Engineer: The target is a bacterial RidA family protein: MSLKAPLTHPRQHIFSGSSYEEQAGYARAVVVKDQIFVSGTVGIDFKTGKLPESAKEQAEVALNTIESALVKADSGLQDVVRVRVFIPDPEDVASVSSVLKARLGFTRPANTTVCTALAVSGCLVEIEAEALRGSGIPNP

The starting nanobody, numbered sequentially along its chain, is: QVQLVESGGGLVQAGGSLRLSCAASGFTVLTWSMYWYRQAPGKEREWVAAIIANSDTTEYADSVKGRFTISRDNAKNTVYLQMNSLKPEDTAVYYCYVLYQGRYWGQGTQVTVSA

A model of the two together, with the target as the first chain:
Amino acid sequence: MSLKAPLTHPRQHIFSGSSYEEQAGYARAVVVKDQIFVSGTVGIDFKTGKLPESAKEQAEVALNTIESALVKADSGLQDVVRVRVFIPDPEDVASVSSVLKARLGFTRPANTTVCTALAVSGCLVEIEAEALRGSGIPNP
Amino acid sequence: QVQLVESGGGLVQAGGSLRLSCAASGFTVLTWSMYWYRQAPGKEREWVAAIIANSDTTEYADSVKGRFTISRDNAKNTVYLQMNSLKPEDTAVYYCYVLYQGRYWGQGTQVTVSA
């Protein structure tokens, strides 16, 4: 039997200014070593509190919030290796997918997209992301 | 053809200021997130600042927060990095970067801050 001393990898917590983070006790992202776990993010503009009407615009805002969190972790959208996308209305899947393709498509992250109700009223999309710092795909 | 061309680097005394420019072509700087990175001799390239796609949202590395400001001029398709209160530790080659259907870097511009 061997004893292996655990390596200590302190967590970094990143916040976006969303009141939900305080109310529900979570961070926008958690960083451990090179792994970055970005919480499910809805399309509310946290600077203004506004929620755009279309799922397409909400997806853009959600990705901007995710990107801001990633850059605070010395990373970026190029390092995203997995997304999970939650969309209440199947008719919005194509428009949300077009935003993901434009912002992430060349990196080819793993993807799960499902249709389901969301916890926040009026939200039409929620995006969760995982990134590995420094894993970005080279220019073709 | 995506192209990024930095300018505005130079030699400056500690406490001084410089403004770097990144002229972009082949895409619109408003619709894509734009970044500044820097690389000191013998060190890995590190992120400095970002301005997020289709927004006024800016983010900064802790080491430059409060001293550096990233901005864009959409009419000139150009991104700026205003560097104030410069320190010798800011000495590096500064690179503009965009994630536009690929990773694109400028050629870099040298900033040297003398004690």
């Amino acid at each position: 039997m061997s004893l292996k001393a655990p390596l200590t990898h302190p967590r970094q917590h990143i916040f976006s200014g969303s009141s939900y983070e305080e109310q529900a006790g979570y961070a926008r992202a958690v960083v451990v070593k090179d792994q970055i776990f970005v919480s499910g993010t809805v399309g509310i503009d946290f600077k203004t509190g506004k929620l755009p009407e279309s799922a397409k615009e909400q997806a853009e805002v959600a990705l901007n919030t995710i990107e801001s969190a990633l850059v605070k972790a010395d990373s970026g959208l190029q390092d995203v290796v997995r997304v999970r996308v939650f969309i209440p209305d199947p008719e919005d899947v194509a428009s949300v997918s077009s935003v993901l393709k434009a912002r992430l498509g060349f990196t080819r992250p793993a993807n799960t997209t499902v249709c389901t109700a969301l916890a926040v009223s009026g939200c039409l999309v929620e995006i969760e992301a995982e990134a590995l710092r420094g894993s970005g795909i080279p220019n073709p | 053809q995506v192209q990024l061309v930095e300018s505005g680097g130079g030699l400056v005394q500690a406490g001084g200021s410089l403004r770097l420019s990144c002229a972009a072509s082949g895409f619109t700087v408003l619709t894509w997130s734009m970044y500044w990175y820097r690389q000191a001799p013998g060190k890995e390239r590190e992120w400095v600042a970002a301005i997020i796609a289709n927004s006024d949202t800016t983010e900064y590395a802790d080491s430059v927060k409060g001293r550096f400001t990233i901005s864009r001029d959409n009419a000139k398709n150009t991104v700026y990095l205003q560097m104030n209160s410069l320190k010798p530790e800011d000495t590096a080659v500064y690179y503009c970067y965009v994630l536009y259907q690929g990773r694109y870097w400028g050629q870099g511009t040298q900033v040297t801050v003398s004690a």

Analyst: Every structure and binding outcome here is a prediction, with no measurement behind it.

Engineer: Does G102Y make the binder stick better to the target?

Analyst: No, predicted binding is far worse. Gly102 in the binder's CDR3 only grazes the target's Phe106, and with tyrosine there is no reliable pose. The loop may need glycine's small size or backbone freedom.

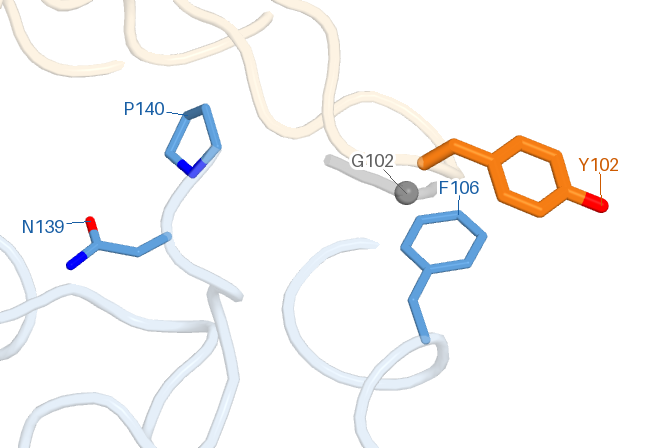
G102Y near target Phe106, Asn139 and Pro140, with the old side chain gray, the new one orange and target residues blue. Here and below, any dashes link polar atoms that lie close in one sampled model; the description keeps to bonds found in a majority of the models.

Engineer: What happens to binding with Y104F?

Analyst: It likely stays put. Neither ring makes a lasting target contact from this CDR3 position, so the hydroxyl seems dispensable. The parent stays.

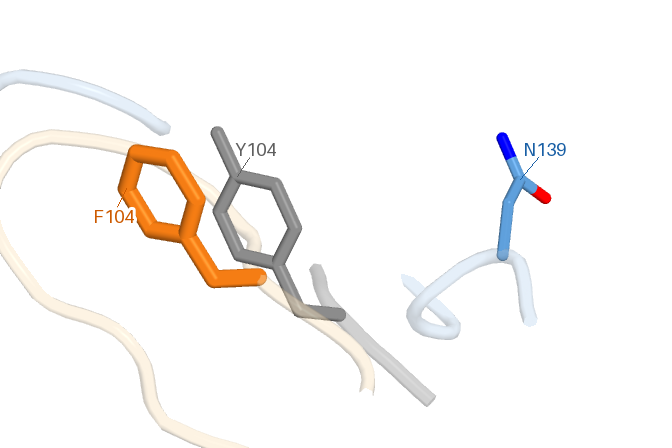
Y104F beside target Asn139.

Engineer: Does the binder do better with L99G and G102R together?

Analyst: No, far worse in the prediction. The parent's Leu99, in CDR3, rests against target Leu77, Gln78 and Phe106. Glycine removes that hydrophobic side chain while arginine adds bulk and charge at 102. No dependable pose emerges, and this candidate cannot separate the two effects.

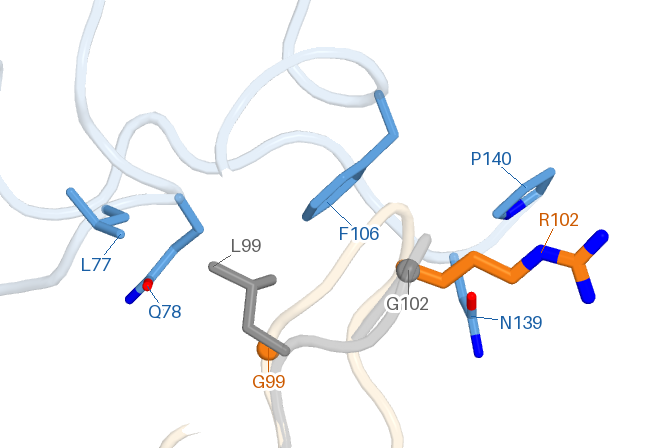
L99G and G102R overlaid on the parent's pose, with target Leu77, Gln78 and Phe106.

Engineer: Is L99I an improvement over the parent?

Analyst: No, it's a large predicted step backward, with no convincing pose. Isoleucine is just as hydrophobic but branches nearer the backbone, so the target's Leu77 and Phe106 patch seems to demand leucine's shape.

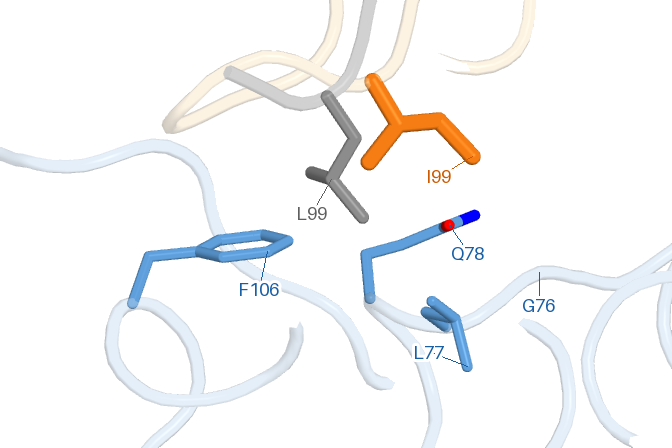
L99I with target Leu77, Gln78 and Phe106.

Engineer: Is D56S likely to strengthen binding?

Analyst: No, probably neutral. Neither aspartate nor serine engages the target steadily from this CDR2 position, so the charge appears unimportant. Asp56 remains.

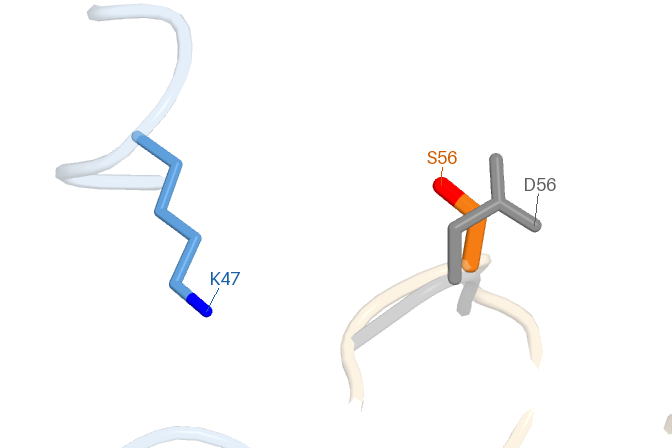
D56S near target Lys47.

Engineer: Would Y35K make the binder better?

Analyst: Probably not; it looks worse. The binder's Tyr35, in CDR1, hydrogen-bonds to Glu67 and leans on Val71 in a target helix. Lysine could in principle pair with the glutamate, yet the pose becomes uncertain. A charge may be a poor neighbour for the valine.

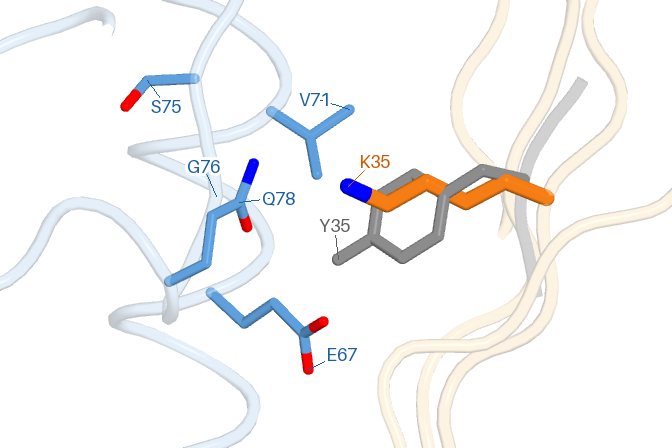
Y35K with target Glu67 and Val71.

Engineer: Does L99Q tighten the binder's hold?

Analyst: No, it's predicted to be much weaker, with no settled pose. Glutamine puts a polar amide where leucine meets target Leu77 and Phe106, which presumably favor a nonpolar partner.

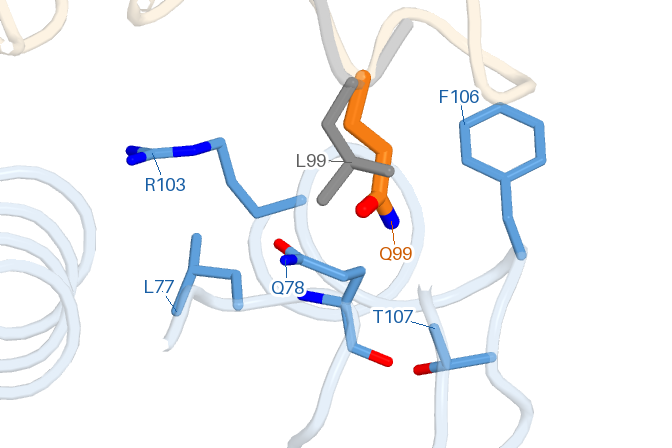
L99Q with target Leu77, Gln78 and Phe106.

Engineer: What does S33N do to binding?

Analyst: It likely drops sharply. Ser33 in the binder's CDR1 hydrogen-bonds to target Glu67. Asparagine can donate hydrogen bonds too, but gives no reliable pose, suggesting that only a short side chain fits.

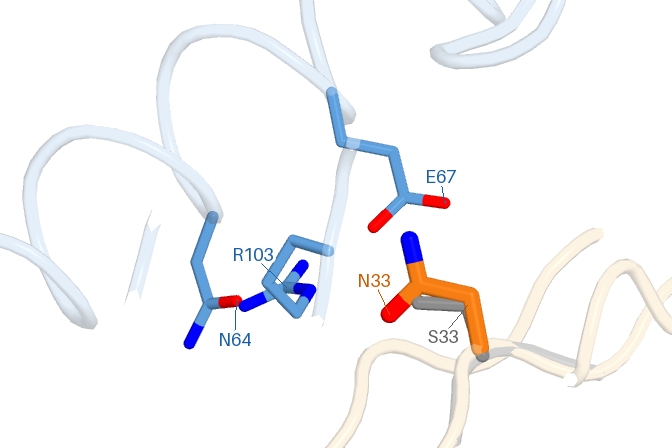
S33N overlaid on the parent's pose, with target Asn64, Glu67 and Arg103.

Engineer: Does the binder bind better with G102R alone?

Analyst: No, far worse by prediction, even with Leu99 intact. The pose is again uncertain. Glycine's faint contact with target Phe106 hardly explains that, so crowding or a distorted loop seems more plausible.

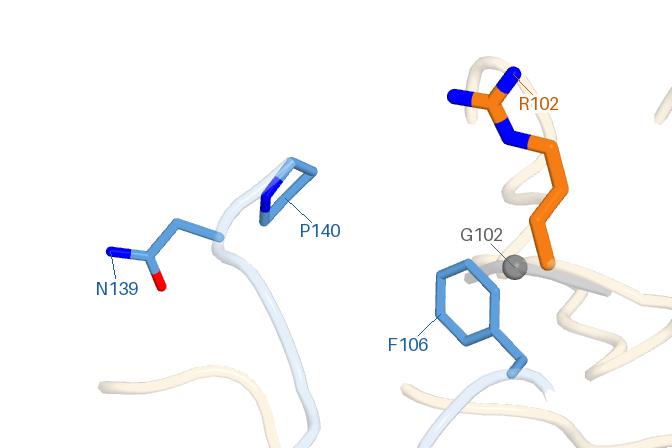
G102R near target Phe106, Asn139 and Pro140.

Engineer: Is R103I an improvement over the parent?

Analyst: Yes, a predicted improvement. The binder's Arg103, in CDR3, only skims target Gly136, Ile137 and Pro138, whereas isoleucine settles against target Gln78. The binder's Tyr97 also gains a hydrogen bond to Gln78, and its Trp105 meets target Asn139. A compact, uncharged side chain may let the loop seat better. This candidate becomes the parent.

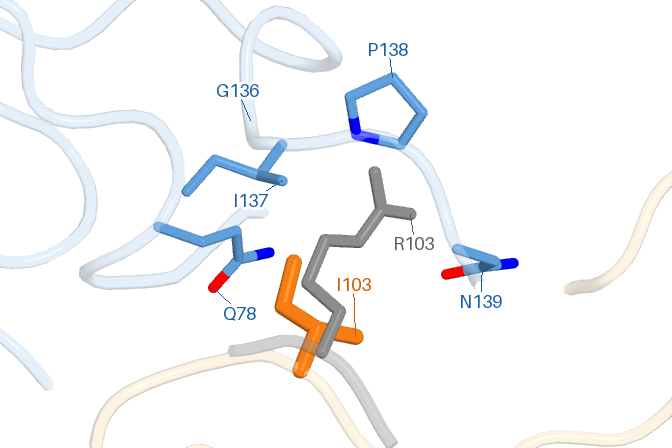
R103I with target Gln78 and Gly136 through Asn139.

Engineer: Is I52F likely to strengthen binding?

Analyst: Yes, likely. Ile52 in CDR2 lies against target Asn64 and Glu67, and phenylalanine extends to Ser68, its broad ring plausibly covering the helix better. The binder's Thr58 gains a backbone hydrogen bond to target Lys47, Glu59 forms a salt bridge with that lysine, and Tyr35 now packs against target Glu67. Although the bond from Tyr97 to target Gln78 and the contact of Glu59 with target Val71 disappear, I52F is carried forward.

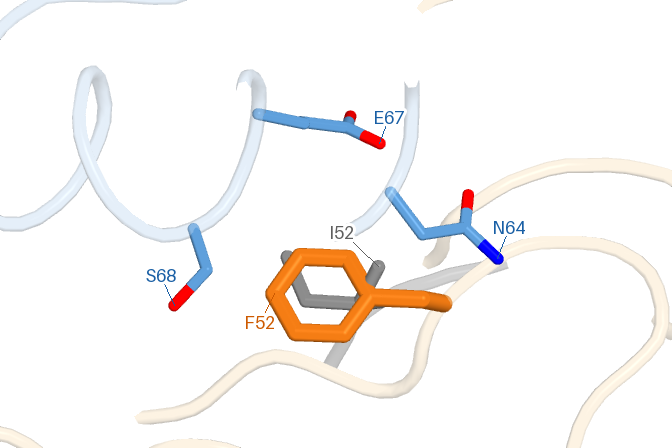
I52F with target Asn64, Glu67 and Ser68.

Engineer: Would S33Y make the binder better?

Analyst: Probably not; it looks far worse, with no trustworthy pose. Tyrosine keeps a hydroxyl, but on a large ring that probably cannot fit where serine bonds to target Glu67.

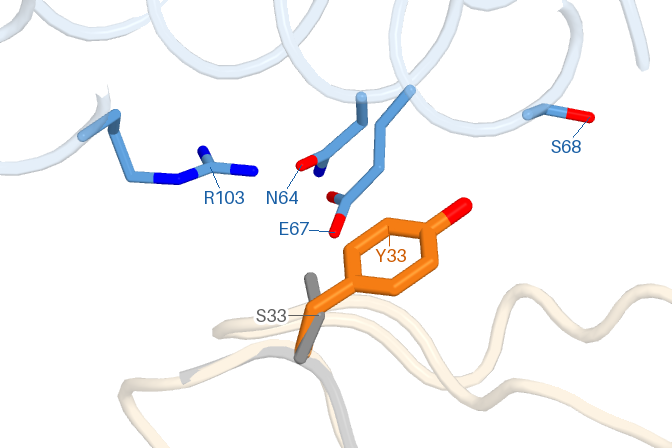
S33Y overlaid on the parent's pose, with target Asn64, Glu67, Ser68 and Arg103.

Engineer: Do F52L and T57Q together help the binder stick?

Analyst: No, they lower predicted binding. Leucine reaches the same target residues as phenylalanine. Thr57 in CDR2 rests on target Lys47, while glutamine merely brushes it, Asn64 and Ser68. The binder's Thr58 and Glu59 lose their bonds to Lys47, though Glu59 gains contact with target Ser68 and Val71. The looser hold on that lysine may be the cost, but either substitution could cause it.

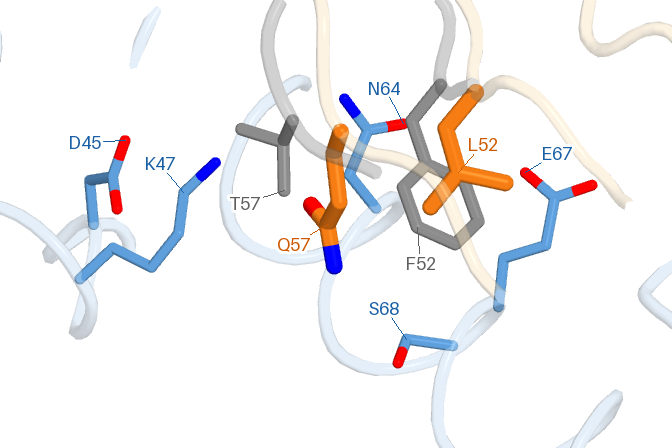
F52L and T57Q with target Lys47, Asn64, Glu67 and Ser68.

Engineer: What happens to binding with I103Y?

Analyst: It likely goes down. In the parent, Ile103 contacts target Gln78 and has a backbone hydrogen bond to Asn139. Tyrosine keeps Gln78, reaches Phe106, Gly136 and Pro138, and bonds to the backbone of Gly136. But the Asn139 bond goes, as does the binder's Tyr35 packing against target Glu67. The ring may shift the binder enough to outweigh its new contacts.

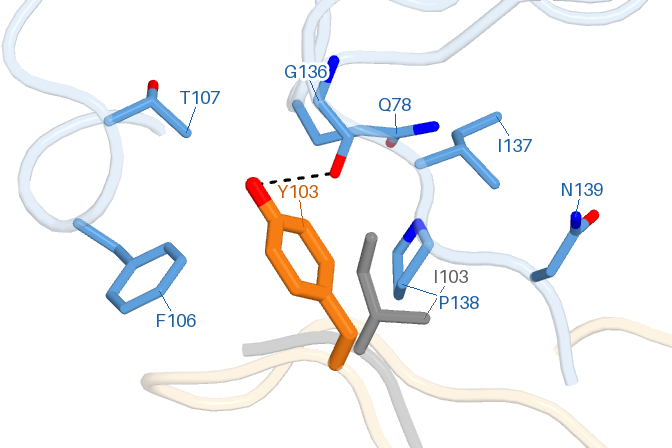
I103Y with target Gln78, Phe106 and Gly136 through Asn139.

Engineer: Does the binder do better with Y35A and L99E?

Analyst: No, it's predicted to do far worse, without a credible pose. Alanine removes the ring that meets target Glu67 and Val71, and glutamate brings charge to the hydrophobic Leu77 and Phe106. Earlier results at 99 make L99E suspect, but neither substitution is isolated.

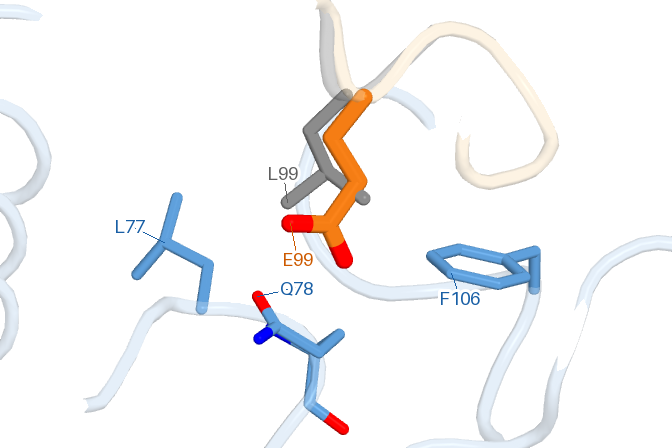
L99E overlaid on the parent's pose, with target Leu77, Gln78 and Phe106.

Engineer: Is Y35L with S55Q an improvement over the parent?

Analyst: Yes, the prediction improves. Leu35 gives up tyrosine's contacts with target Glu67 but keeps a nonpolar surface against Val71. In CDR2, Ser55 scarcely reaches target Asn64, whereas the longer glutamine hydrogen-bonds to it and Asp45 and lies against Val61. The binder's Ser33 adds a bond to target Arg103, and its Trp47 and Glu59 gain packing against target Lys72 and Lys47, respectively. Credit belongs to the pair, and both enter the parent.

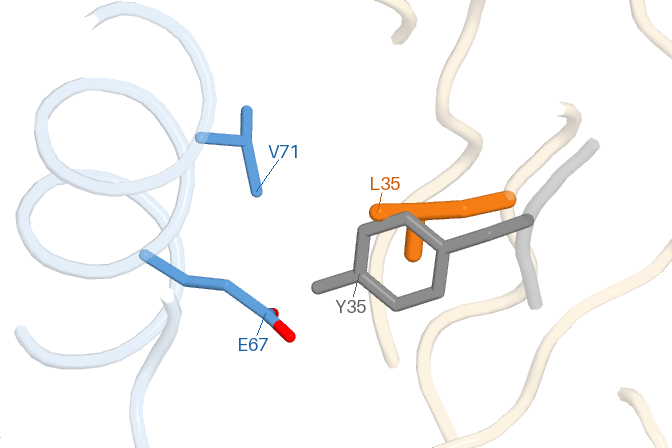
Y35L with target Glu67 and Val71.

Engineer: Are S33R and F52Y together likely to strengthen binding?

Analyst: No, they probably weaken it greatly, and the pose is unresolved. Arginine puts bulk and positive charge where Ser33 bonds to target Glu67 and Arg103. Tyrosine adds a hydroxyl to the ring covering target Asn64, Glu67 and Ser68. Crowding at 33 would fit the earlier results, but F52Y's share is unknown.

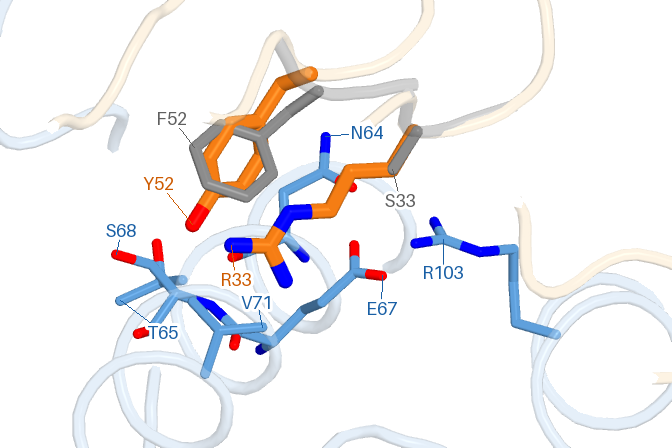
S33R and F52Y overlaid on the parent's pose, with target Asn64, Glu67, Ser68 and Arg103.

Engineer: Would L99P make the binder better?

Analyst: Probably not; it looks much worse. Proline only grazes target Glu67 and Phe106, giving up leucine's close fit against Leu77, Gln78 and Phe106. It may also constrain the CDR3 backbone.

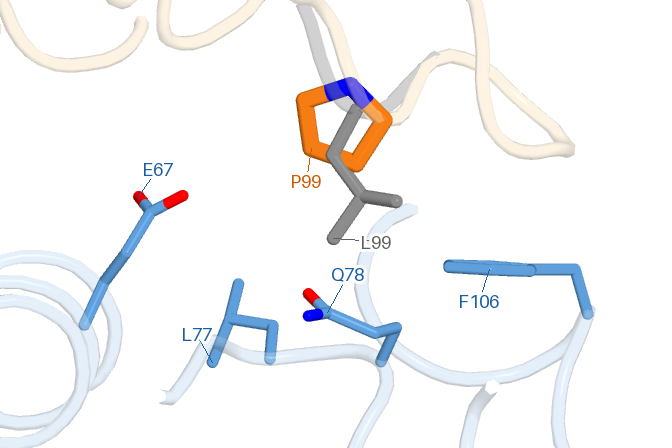
L99P with target Glu67, Leu77, Gln78 and Phe106.

Engineer: Which design comes out best overall?

Analyst: The one carrying Y35L, I52F, S55Q and R103I, predicted to bind far better than the start, with a confidently modelled interface: QVQLVESGGGLVQAGGSLRLSCAASGFTVLTWSMLWYRQAPGKEREWVAAIFANQDTTEYADSVKGRFTISRDNAKNTVYLQMNSLKPEDTAVYYCYVLYQGIYWGQGTQVTVSA

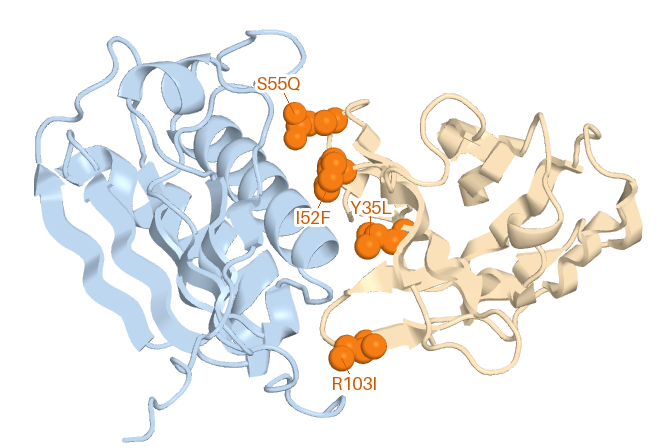
The whole final complex, with the target pale blue, the binder pale orange and side chains that differ from the start as orange spheres.

Engineer: What does this target want from a binder?

Analyst: The predictions favor leucine at binder position 99 against target Leu77, Gln78 and Phe106, with flexible glycine at 102 and compact isoleucine at 103 beside target Gln78. Along the target's helix from Asn64 to Lys72, they favor small, hydrogen-bonding serine at 33 for Glu67, a phenylalanine ring at 52, and a nonpolar surface at 35 for Val71. Leucine serves there when paired with Gln55, whose amide reaches target Asp45 and Asn64. The binder's Thr57, Thr58 and Glu59 hold target Lys47, and the glutamate also pairs with Lys72.

The predictions disfavor larger residues at 33 or 102, lysine at 35, arginine or tyrosine at 103, and every replacement tried at 99, even isoleucine. The substitutions at 56 and 104, which lack steady target contact, make little predicted difference.